# Mutations in a nanobody designed against a bacterial thioesterase-like protein

The target was a bacterial fluoroacetyl-CoA-specific thioesterase-like domain-containing protein.

Target sequence: MLKQGLTGEAAMKVAKGNTAMEVGSGSVPVFATPMLVALMENAAINALKGQLEDGQTTVGMKVDVAHTAATPIDMTVTAHAELVEVEGRRLRFKVTAVDDAGPVGEGTHDRFVVDQAKFMAKVEQKSG

Starting nanobody (VHH), numbered sequentially along the chain: QVQLQESGGGLVQPGGSLRLSCAASGFTFSNYAMYWVRQAPEKGLEWVSTIYESGRIKYYKDSVKGRFTVSRDNAKNTLYLQMNSLKPEDAAQYYCAKRDGPPSKFSGNFLDLIYRGQGTQVTVSS

Computed backbone of the complex, before any changes:
């Protein structure tokens, strides 16, 4: 069962393709804020490995993150997520990230537990 | 009136160990991430380790990973750094630190955003 204290991590090397300049989120060739958010979401997903029932997944529903320092090309950013609150199907994580020169971001991230097939059926109704 | 007081430095041979302590006062210690930073002579300030409020999330600079362990005792308002397998390149003044100013303060470099104590000297020589 899902409970407070679960942790996960993820890492990403900064390269041209994940800079703010390349992804369109800024004008400088440093790790993009949207890519930091994606990395933190991946860390949260990793915290839940083996903890969900068959047919379940989670979807992101809220991100509240400060990106407080820049990371240049060729450095690695590492993110951690810790499950700090379980409220029904809503999961809240503390998310953090560093590079080899120190902290680069922190905040919170909410994910919602869904049955994957039912969720996708509802999403696909938009097409019809 | 934030005070950070480091102790536990000294002279050690390569491969030796030291345990640094930092007594914190003037703020609610358990609400803050804490950091270790260091400065060697004629070099810039360098981040070493971070520990978040609960003590469960910890980060290390790559060059110290596996050799250093950060910990905290929130009941005693104390931060620790256990340093094992010390190398000559670890010799430095070591500082305990916390974020200085509001969360909205911004810089391209984390080290511009911290308040640190007076430090404790670690010397590694054969």
């Amino acid at each position: 069962m899902l409970k407070q204290g679960l942790t996960g991590e993820a890492a990403m090397k900064v390269a041209k393709g994940n800079t703010a300049m390349e992804v369109g989120s800024g004008s400088v060739p440093v790790f993009a804020t949207p890519m930091l958010v994606a990395l933190m979401e991946n860390a949260a997903i990793n915290a839940l490995k083996g903890q969900l029932e068959d047919g379940q997944t989670t979807v992101g529903m809220k991100v509240d993150v400060a990106h407080t320092a820049a990371t240049p090309i060729d450095m690695t950013v590492t993110a951690h997520a810790e499950l700090v609150e379980v409220e029904g199907r809503r999961l809240r994580f503390k998310v953090t990230a560093v590079d080899d020169a120190g902290p680069v971001g922190e905040g919170t991230h909410d994910r919602f537990v869904v049955d994957q097939a039912k969720f996708m059926a509802k999403v696909e109704q938009k097409s019809g | 009136q934030v005070q950070l007081q480091e102790s536990g430095g000294g002279l050690v041979q390569p491969g030796g160990s030291l345990r640094l302590s930092c007594a914190a006062s003037g703020f609610t210690f358990s609400n803050y991430a804490m950091y270790w930073v260091r400065q060697a002579p004629e070099k810039g300030l360098e981040w070493v380790s971070t520990i978040y409020e609960s003590g469960r999330i910890k980060y290390y600079k790559d060059s110290v990973k596996g050799r250093f362990t950060v910990s905290r005792d929130n009941a005693k308002n104390t931060l620790y750094l256990q340093m094992n397998s010390l190398k000559p390149e670890d010799a430095a003044q070591y500082y305990c630190a916390k974020r200085d100013g509001p969360p909205s303060k911004f810089s391209g470099n984390f080290l511009d955003l911290i308040y640190r104590g007076q430090g404790t000297q670690v010397t590694v020589s054969s």

Nothing was measured experimentally; all structures and effects on binding were computational predictions.

## Round 1: Arg99→Tyr/Phe106→Ser/Gly108→Met

Three residues in the binder's CDR3 were mutated together. Phe106 had rested against target Thr68, Arg99 had grazed the same residue, and Gly108 had brushed target Ala69 and Ala70. The variant's predicted engagement with the target faded. It could not be placed reliably on the target, and the loss could not be assigned to any one mutation. The starting design remained the template, the best design so far and the basis for the next round.

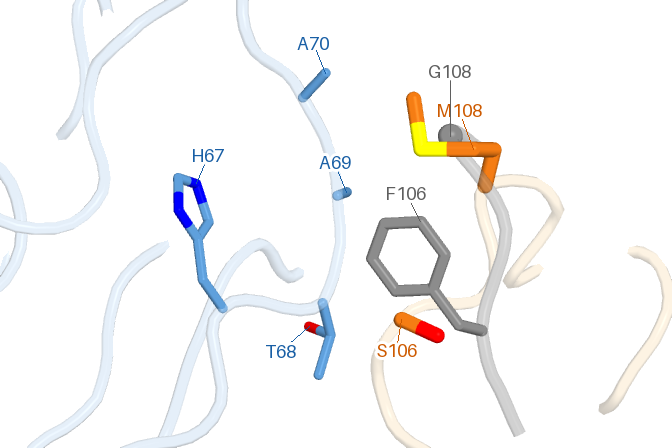
Phe106→Ser and Gly108→Met near target His67, Thr68, Ala69 and Ala70, with old side chains in gray, new ones in orange and target residues in blue. Here and below, any dashes link polar atoms that lie close in one sampled model; some don't hold up in repeat predictions, and the text doesn't count them.

## Round 2: Tyr59→Ile

Tyr59 in CDR2 had lain across target Thr78, His80, Thr96 and Val98, hydrogen-bonding to the backbone and side chains of His80 and Thr96. Swapping in isoleucine was predicted to leave the nanobody a weaker binder, and the template was kept. No dependable binding geometry emerged. Isoleucine has neither the broad ring nor the hydroxyl of tyrosine, so it probably could not reproduce that combination of packing and hydrogen bonding on the target's strands.

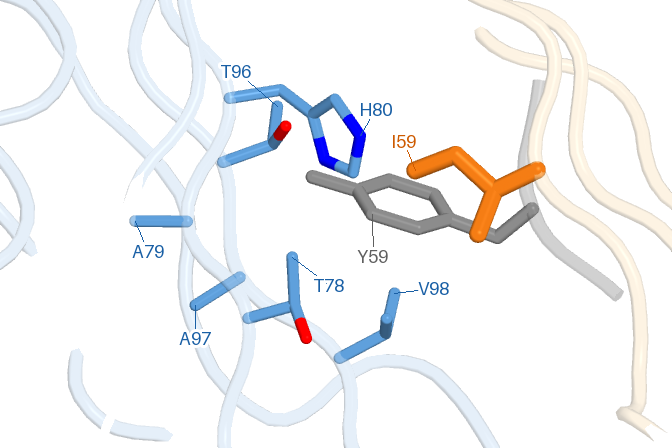
Tyr59→Ile with target Thr78 to His80 and Thr96 to Val98.

## Round 3: Arg99→Tyr

Arg99 in CDR3, in marginal contact with target Thr68, was now mutated alone. For the modelled complex this was an affinity-reducing change, and it was not retained. The variant's position on the target was uncertain. Because the arginine had made so little contact, poor accommodation of a rigid aromatic ring seemed a likelier cause than a lost interaction.

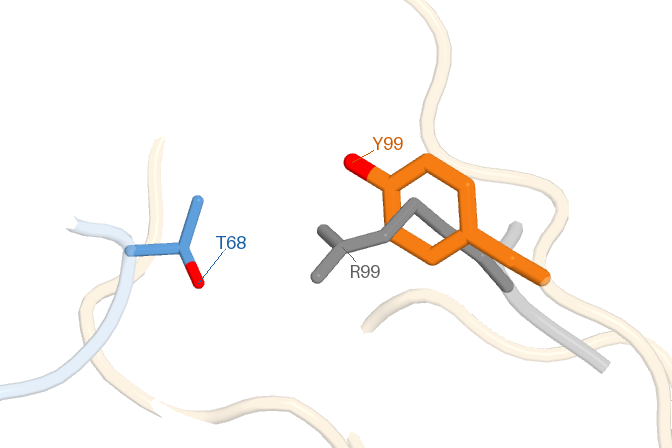
Arg99→Tyr beside target Thr68.

## Round 4: Tyr52→Lys

Tyr52 in CDR2 had packed against target Lys94 and Thr96. Judged against the template, the lysine variant's predicted hold was far looser, and tyrosine stayed. The new contacts could not be established. A positive charge at this position would plausibly repel target Lys94 and might disturb its salt bridge with binder Glu53.

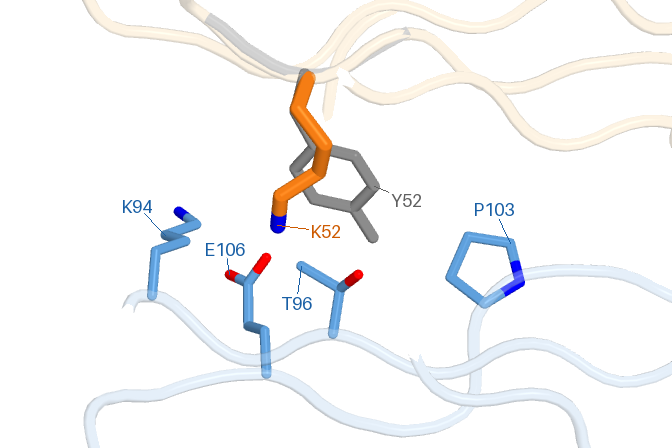
Tyr52→Lys laid onto the template's pose, with target Lys94, Thr96, Pro103 and Glu106.

## Round 5: Thr50→Met

Thr50 in CDR2 had only just reached target Pro103. With methionine there, computed engagement with the target declined, so the template was unchanged. Met50 packed against target Pro103, but the binder's framework Trp47 lost its own contact with that proline, and the salt bridge between binder Glu53 and target Lys94 disappeared. The longer side chain apparently gained its contact at the expense of established ones.

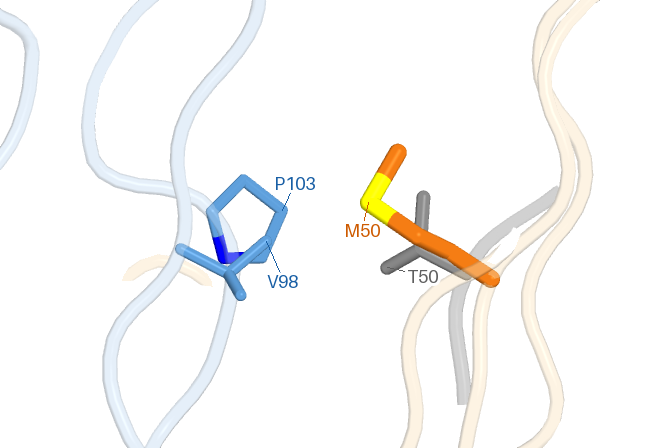
Thr50→Met with target Val98 and Pro103.

## Round 6: Phe106→Ile

Phe106 in CDR3 had leaned on Thr68, in a target loop. Substituting isoleucine was expected to leave an about equally good binder, and the mutation was not adopted. Ile106 made only glancing contact with target Thr68, while binder Arg99 gained a salt bridge to target Glu106. These effects may have offset each other, or the aromatic ring may have contributed little to begin with.

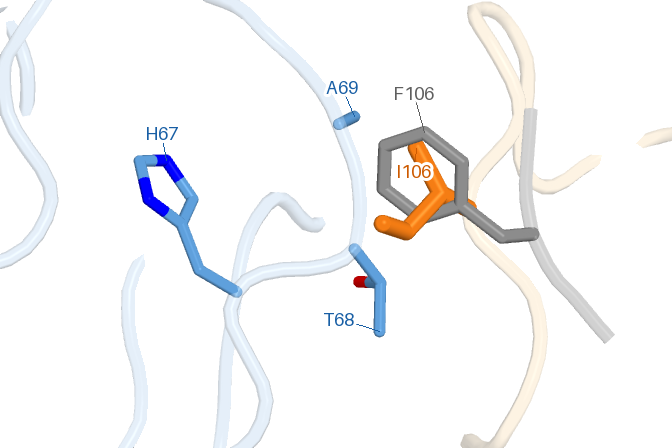
Phe106→Ile near target His67, Thr68 and Ala69.

## Round 7: Tyr52→Leu/Tyr59→His/Arg99→Asn

In CDR2, Tyr52 had contacted target Lys94 and Thr96, and Tyr59 had supplied the packing and hydrogen bonds around target His80 and Thr96. Arg99 in CDR3 had skimmed target Thr68. Together, the mutations were predicted to reduce affinity and were set aside. No reliable bound arrangement was obtained. The shorter histidine may have failed to reach the partners of Tyr59, although this round did not separate the three effects.

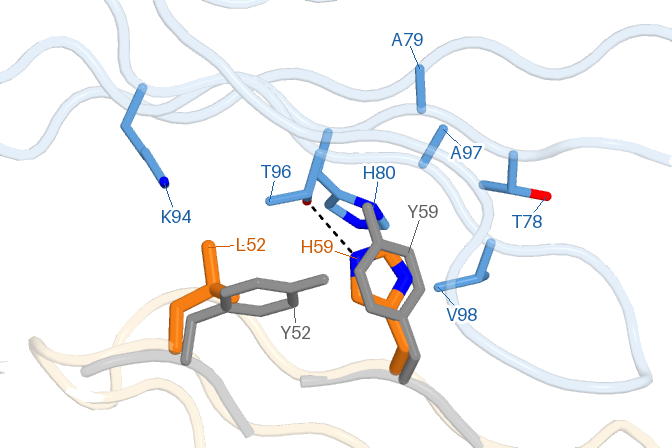
Tyr59→His and Tyr52→Leu with target residues including Thr78, His80, Lys94, Thr96 and Val98.

## Round 8: Tyr52→Arg

Arginine replaced the CDR2 tyrosine that had sat against target Lys94 and Thr96. Relative to the template, the modelled hold was much looser, and the variant was dropped. Its placement on the target remained unresolved. As with lysine, the result was consistent with repulsion between a positive side chain and target Lys94.

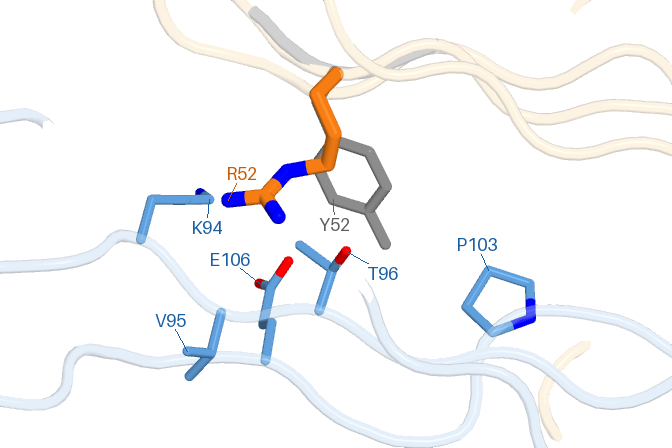
Tyr52→Arg laid onto the template's pose, with target Lys94, Val95, Thr96, Pro103 and Glu106.

## Round 9: Leu113→Asn

Leu113 in CDR3 had made faint contact with target Thr68. The asparagine variant's predicted engagement intensified, and it became the template. Asn113 had no persistent target contact, but binder Phe106 gained packing against target Ala69. The benefit was therefore probably indirect, perhaps because a polar residue here let CDR3 settle differently against the target.

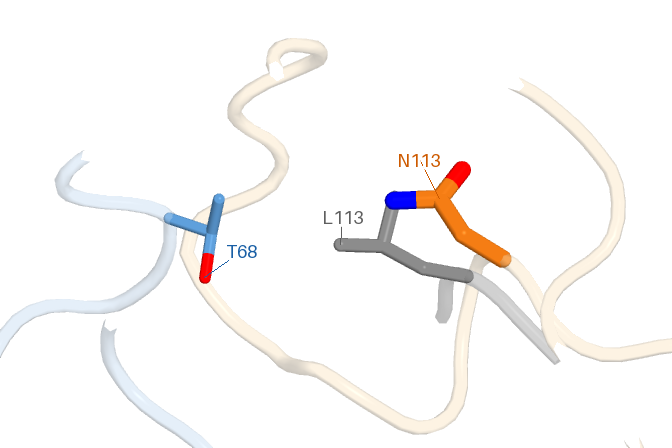
Leu113→Asn with target Thr68.

## Round 10: Lys58→Tyr/Ser104→Gly/Ser107→Leu

Lys58 in CDR2 had lacked any lasting target contact, while Ser104 and Ser107 in CDR3 had each grazed target Thr68. Swapping in all three mutations yielded a stronger predicted binder, which became the new template. Tyr58 lightly touched target His80, and Gly104 and Leu107 remained at the fringe of target Thr68. These slight contacts did not explain the gain, and no single mutation could be credited.

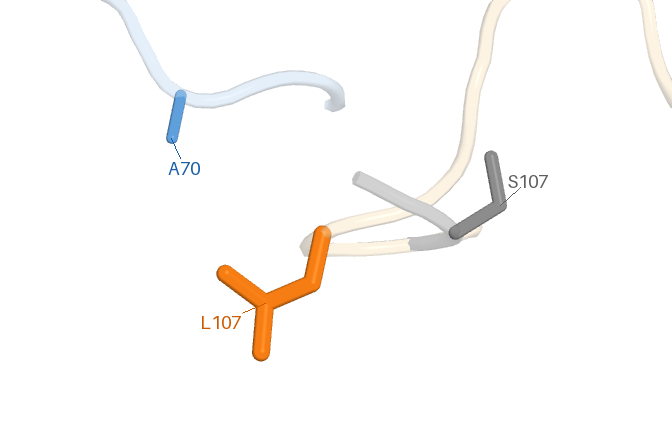
Ser107→Leu near target Ala70.

## Round 11: Tyr58→Phe

This mutation removed the hydroxyl from the newly introduced CDR2 tyrosine, which had brushed target His80. In the modelled complex the change was roughly affinity-neutral, and Tyr58 was kept. Phe58 made the same light contact, suggesting that the hydroxyl contributed little at this position.

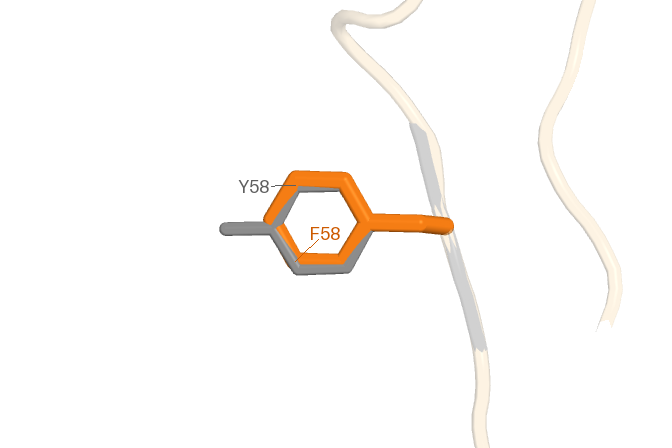
Tyr58→Phe, with no target residue near enough to be drawn.

## Round 12: Ser54→Tyr

Ser54 in CDR2 had formed a hydrogen bond with Glu82 on a target strand. Compared with the template, the variant's computed hold was far looser, and serine was retained. Tyr54 scarcely contacted target Glu82, and the hydrogen bond was gone. Both side chains carry a hydroxyl, but tyrosine holds it much farther from the backbone, probably too far out to meet the same carboxylate.

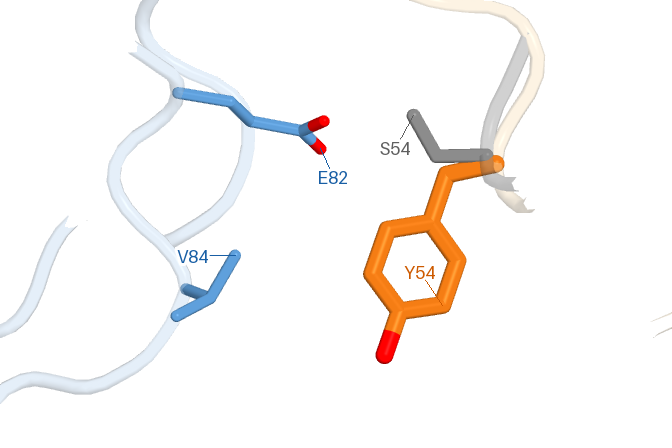
Ser54→Tyr with target Glu82 and Val84.

## Round 13: Ser54→Tyr/Arg56→His/Phe106→Ser

In CDR2, Ser54 had hydrogen-bonded to target Glu82, and Arg56 had formed a salt bridge with that glutamate while packing against it and target Gly5. In this template, Phe106 of CDR3 had rested on target His67. The variant's predicted engagement fell sharply, and none of the mutations was kept. Tyr54 and Ser106 had no consistent target contact. His56 packed against and hydrogen-bonded to target Glu82 but formed no salt bridge, as expected of a mostly neutral side chain. Ser54→Tyr alone had already caused a large decline, so the cost of the other two remained unclear.

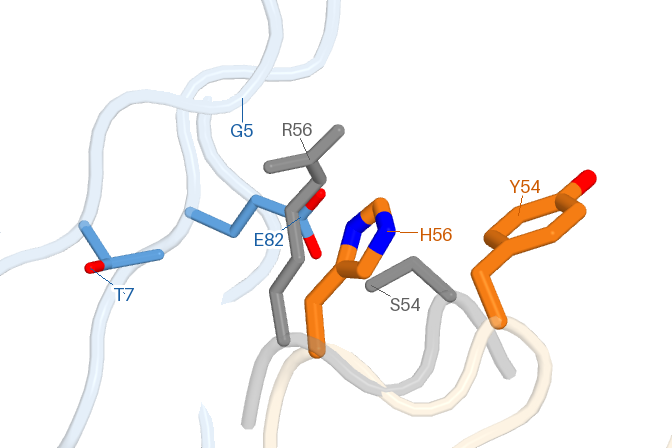
Arg56→His and Ser54→Tyr with target Gly5, Thr7 and Glu82.

## Round 14: Glu53→Ser

Binder Glu53 in CDR2 had formed a salt bridge with target Lys94. Introducing serine was predicted to leave a far weaker binder, and the template stood. The nanobody adopted a different pose, in which Ser53 only grazed the target's own Glu53. A short, neutral side chain cannot preserve the charge pair, which had probably helped to fix the binder's orientation.

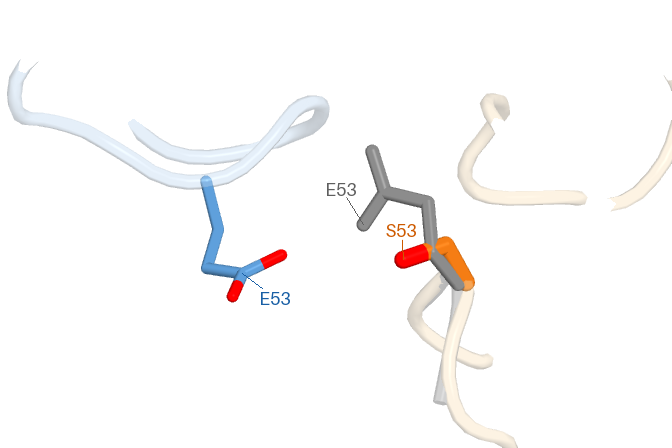
Binder Glu53→Ser near target Glu53, with the template laid onto the new pose.

## Round 15: Tyr52→Leu

Tyr52, the CDR2 residue lying against target Lys94 and Thr96, was changed to leucine on its own. The mutation was computed to be approximately affinity-neutral and was not carried forward. Leu52 still packed against target Thr96 but no longer against Lys94. Binder Ile57 gained contact with target Thr7, whereas binder Tyr59 lost target Ala97 and binder Pro103 lost target Glu106. Tolerance of leucine suggested that lysine and arginine had suffered more from their charge than from the missing ring. It also pointed away from Leu52 as the cause in round 7, although the template had since changed.

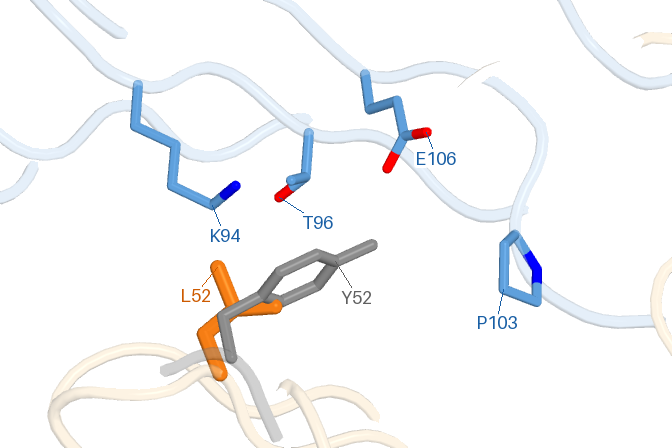
Tyr52→Leu with target Lys94, Thr96, Pro103 and Glu106.

## Round 16: Ile57→Leu

Ile57 in CDR2 had nestled against target His80 and Glu82. Judged against the template, the variant's predicted hold was neither appreciably firmer nor looser, so isoleucine stayed. Leu57 kept both contacts and also reached target Thr7 and Ala81, while binder Pro103 lost its packing against target Glu106. Either aliphatic side chain seemed to suit this site, and touching more residues brought no evident advantage.

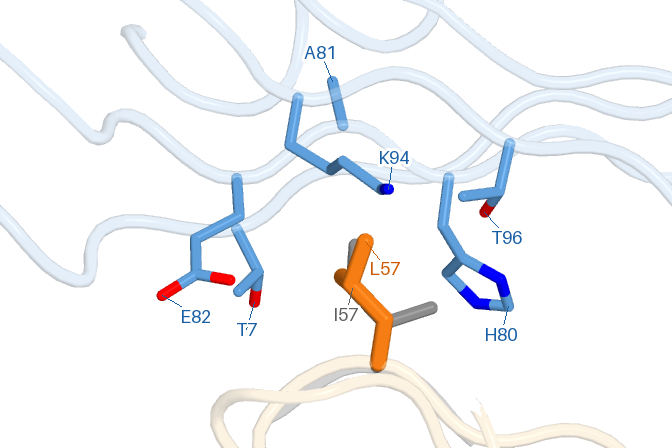
Ile57→Leu with target residues including Thr7, His80, Ala81 and Glu82.

## Round 17: Asp100→Leu

Binder Asp100 in CDR3 had made no sustained contact with the target. With leucine in its place, predicted engagement strengthened, and the variant became the template. Leu100 likewise had no stable partner on the target, so the contacts did not account for the improvement. An effect on the loop's shape or charge was possible.

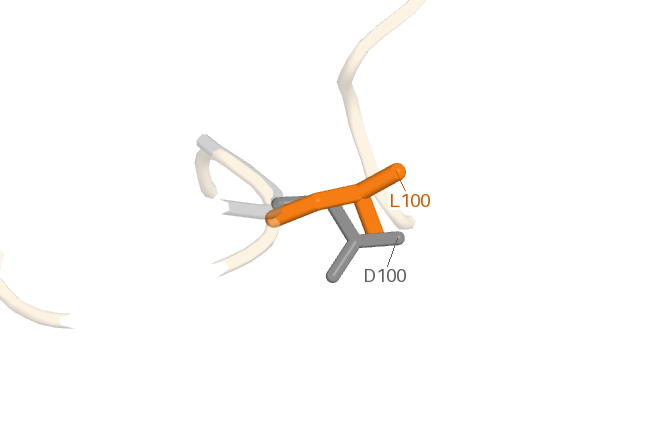
Binder Asp100→Leu, with no target residue close enough to be shown.

## Round 18: Arg99→Asn

In this template, Arg99 of CDR3 had formed a salt bridge with target Glu106. Swapping in asparagine was expected to leave the nanobody about as good a binder, and arginine was retained. Asn99 kept no regular contact with the target. The salt bridge thus appeared dispensable, unlike the one between binder Glu53 and target Lys94.

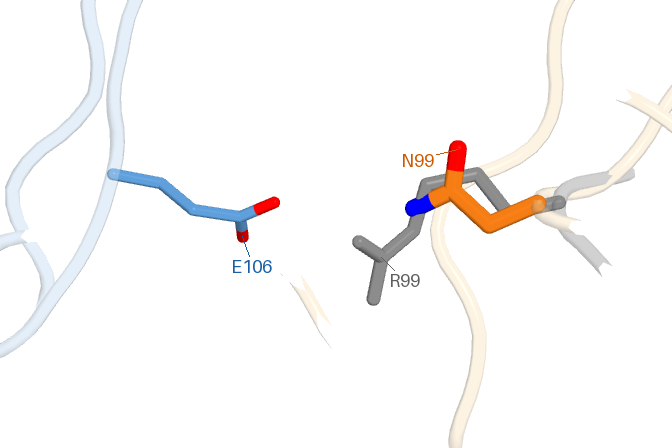
Arg99→Asn with target Glu106.

## Final design: Lys58→Tyr/Asp100→Leu/Ser104→Gly/Ser107→Leu/Leu113→Asn

The best design was the template from round 17, which also carried the mutations of rounds 9 and 10. Its predicted binding was far better than that of the starting nanobody, and its interface was modelled with confidence.

Final sequence: QVQLQESGGGLVQPGGSLRLSCAASGFTFSNYAMYWVRQAPEKGLEWVSTIYESGRIYYYKDSVKGRFTVSRDNAKNTLYLQMNSLKPEDAAQYYCAKRLGPPGKFLGNFLDNIYRGQGTQVTVSS

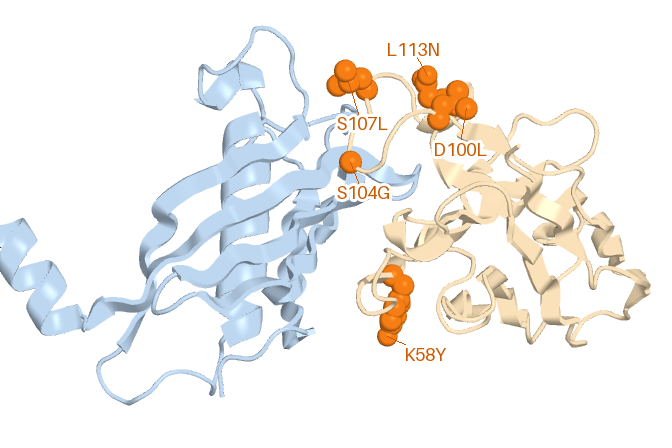
The whole final complex, with the target in pale blue, the binder in pale orange and side chains that differ from the start as orange spheres.

## What the predictions favored against this target

The predictions favored a CDR2 closely matched to the target's strands. This meant tyrosine at binder position 59 for packing and hydrogen bonds around target His80 and Thr96, glutamate at 53 opposite target Lys94, and a small hydrogen-bonding serine at 54 beside target Glu82. Binder Arg56 also paired with that glutamate, but was never mutated alone. Uncharged packing residues suited positions 52 (tyrosine or leucine) and 57 (isoleucine or leucine).

Outside CDR2, binder Trp47 covered target Val98 and Asp100 to Gly102, binder Lys61 and Asp62 engaged target Asp100, and binder Phe110 lay against target Pro103. None of these was varied, so their importance rested on the modelled contacts alone.

The predicted gains came from positions with little or no direct contact, mostly in CDR3: asparagine at 113, leucine at 100, and the combination of Tyr58, Gly104 and Leu107. The predictions disfavored methionine at 50, isoleucine at 59 and tyrosine at 99. They weighed most heavily against a positive charge at 52, serine in place of the acid at 53, and a bulky tyrosine at 54.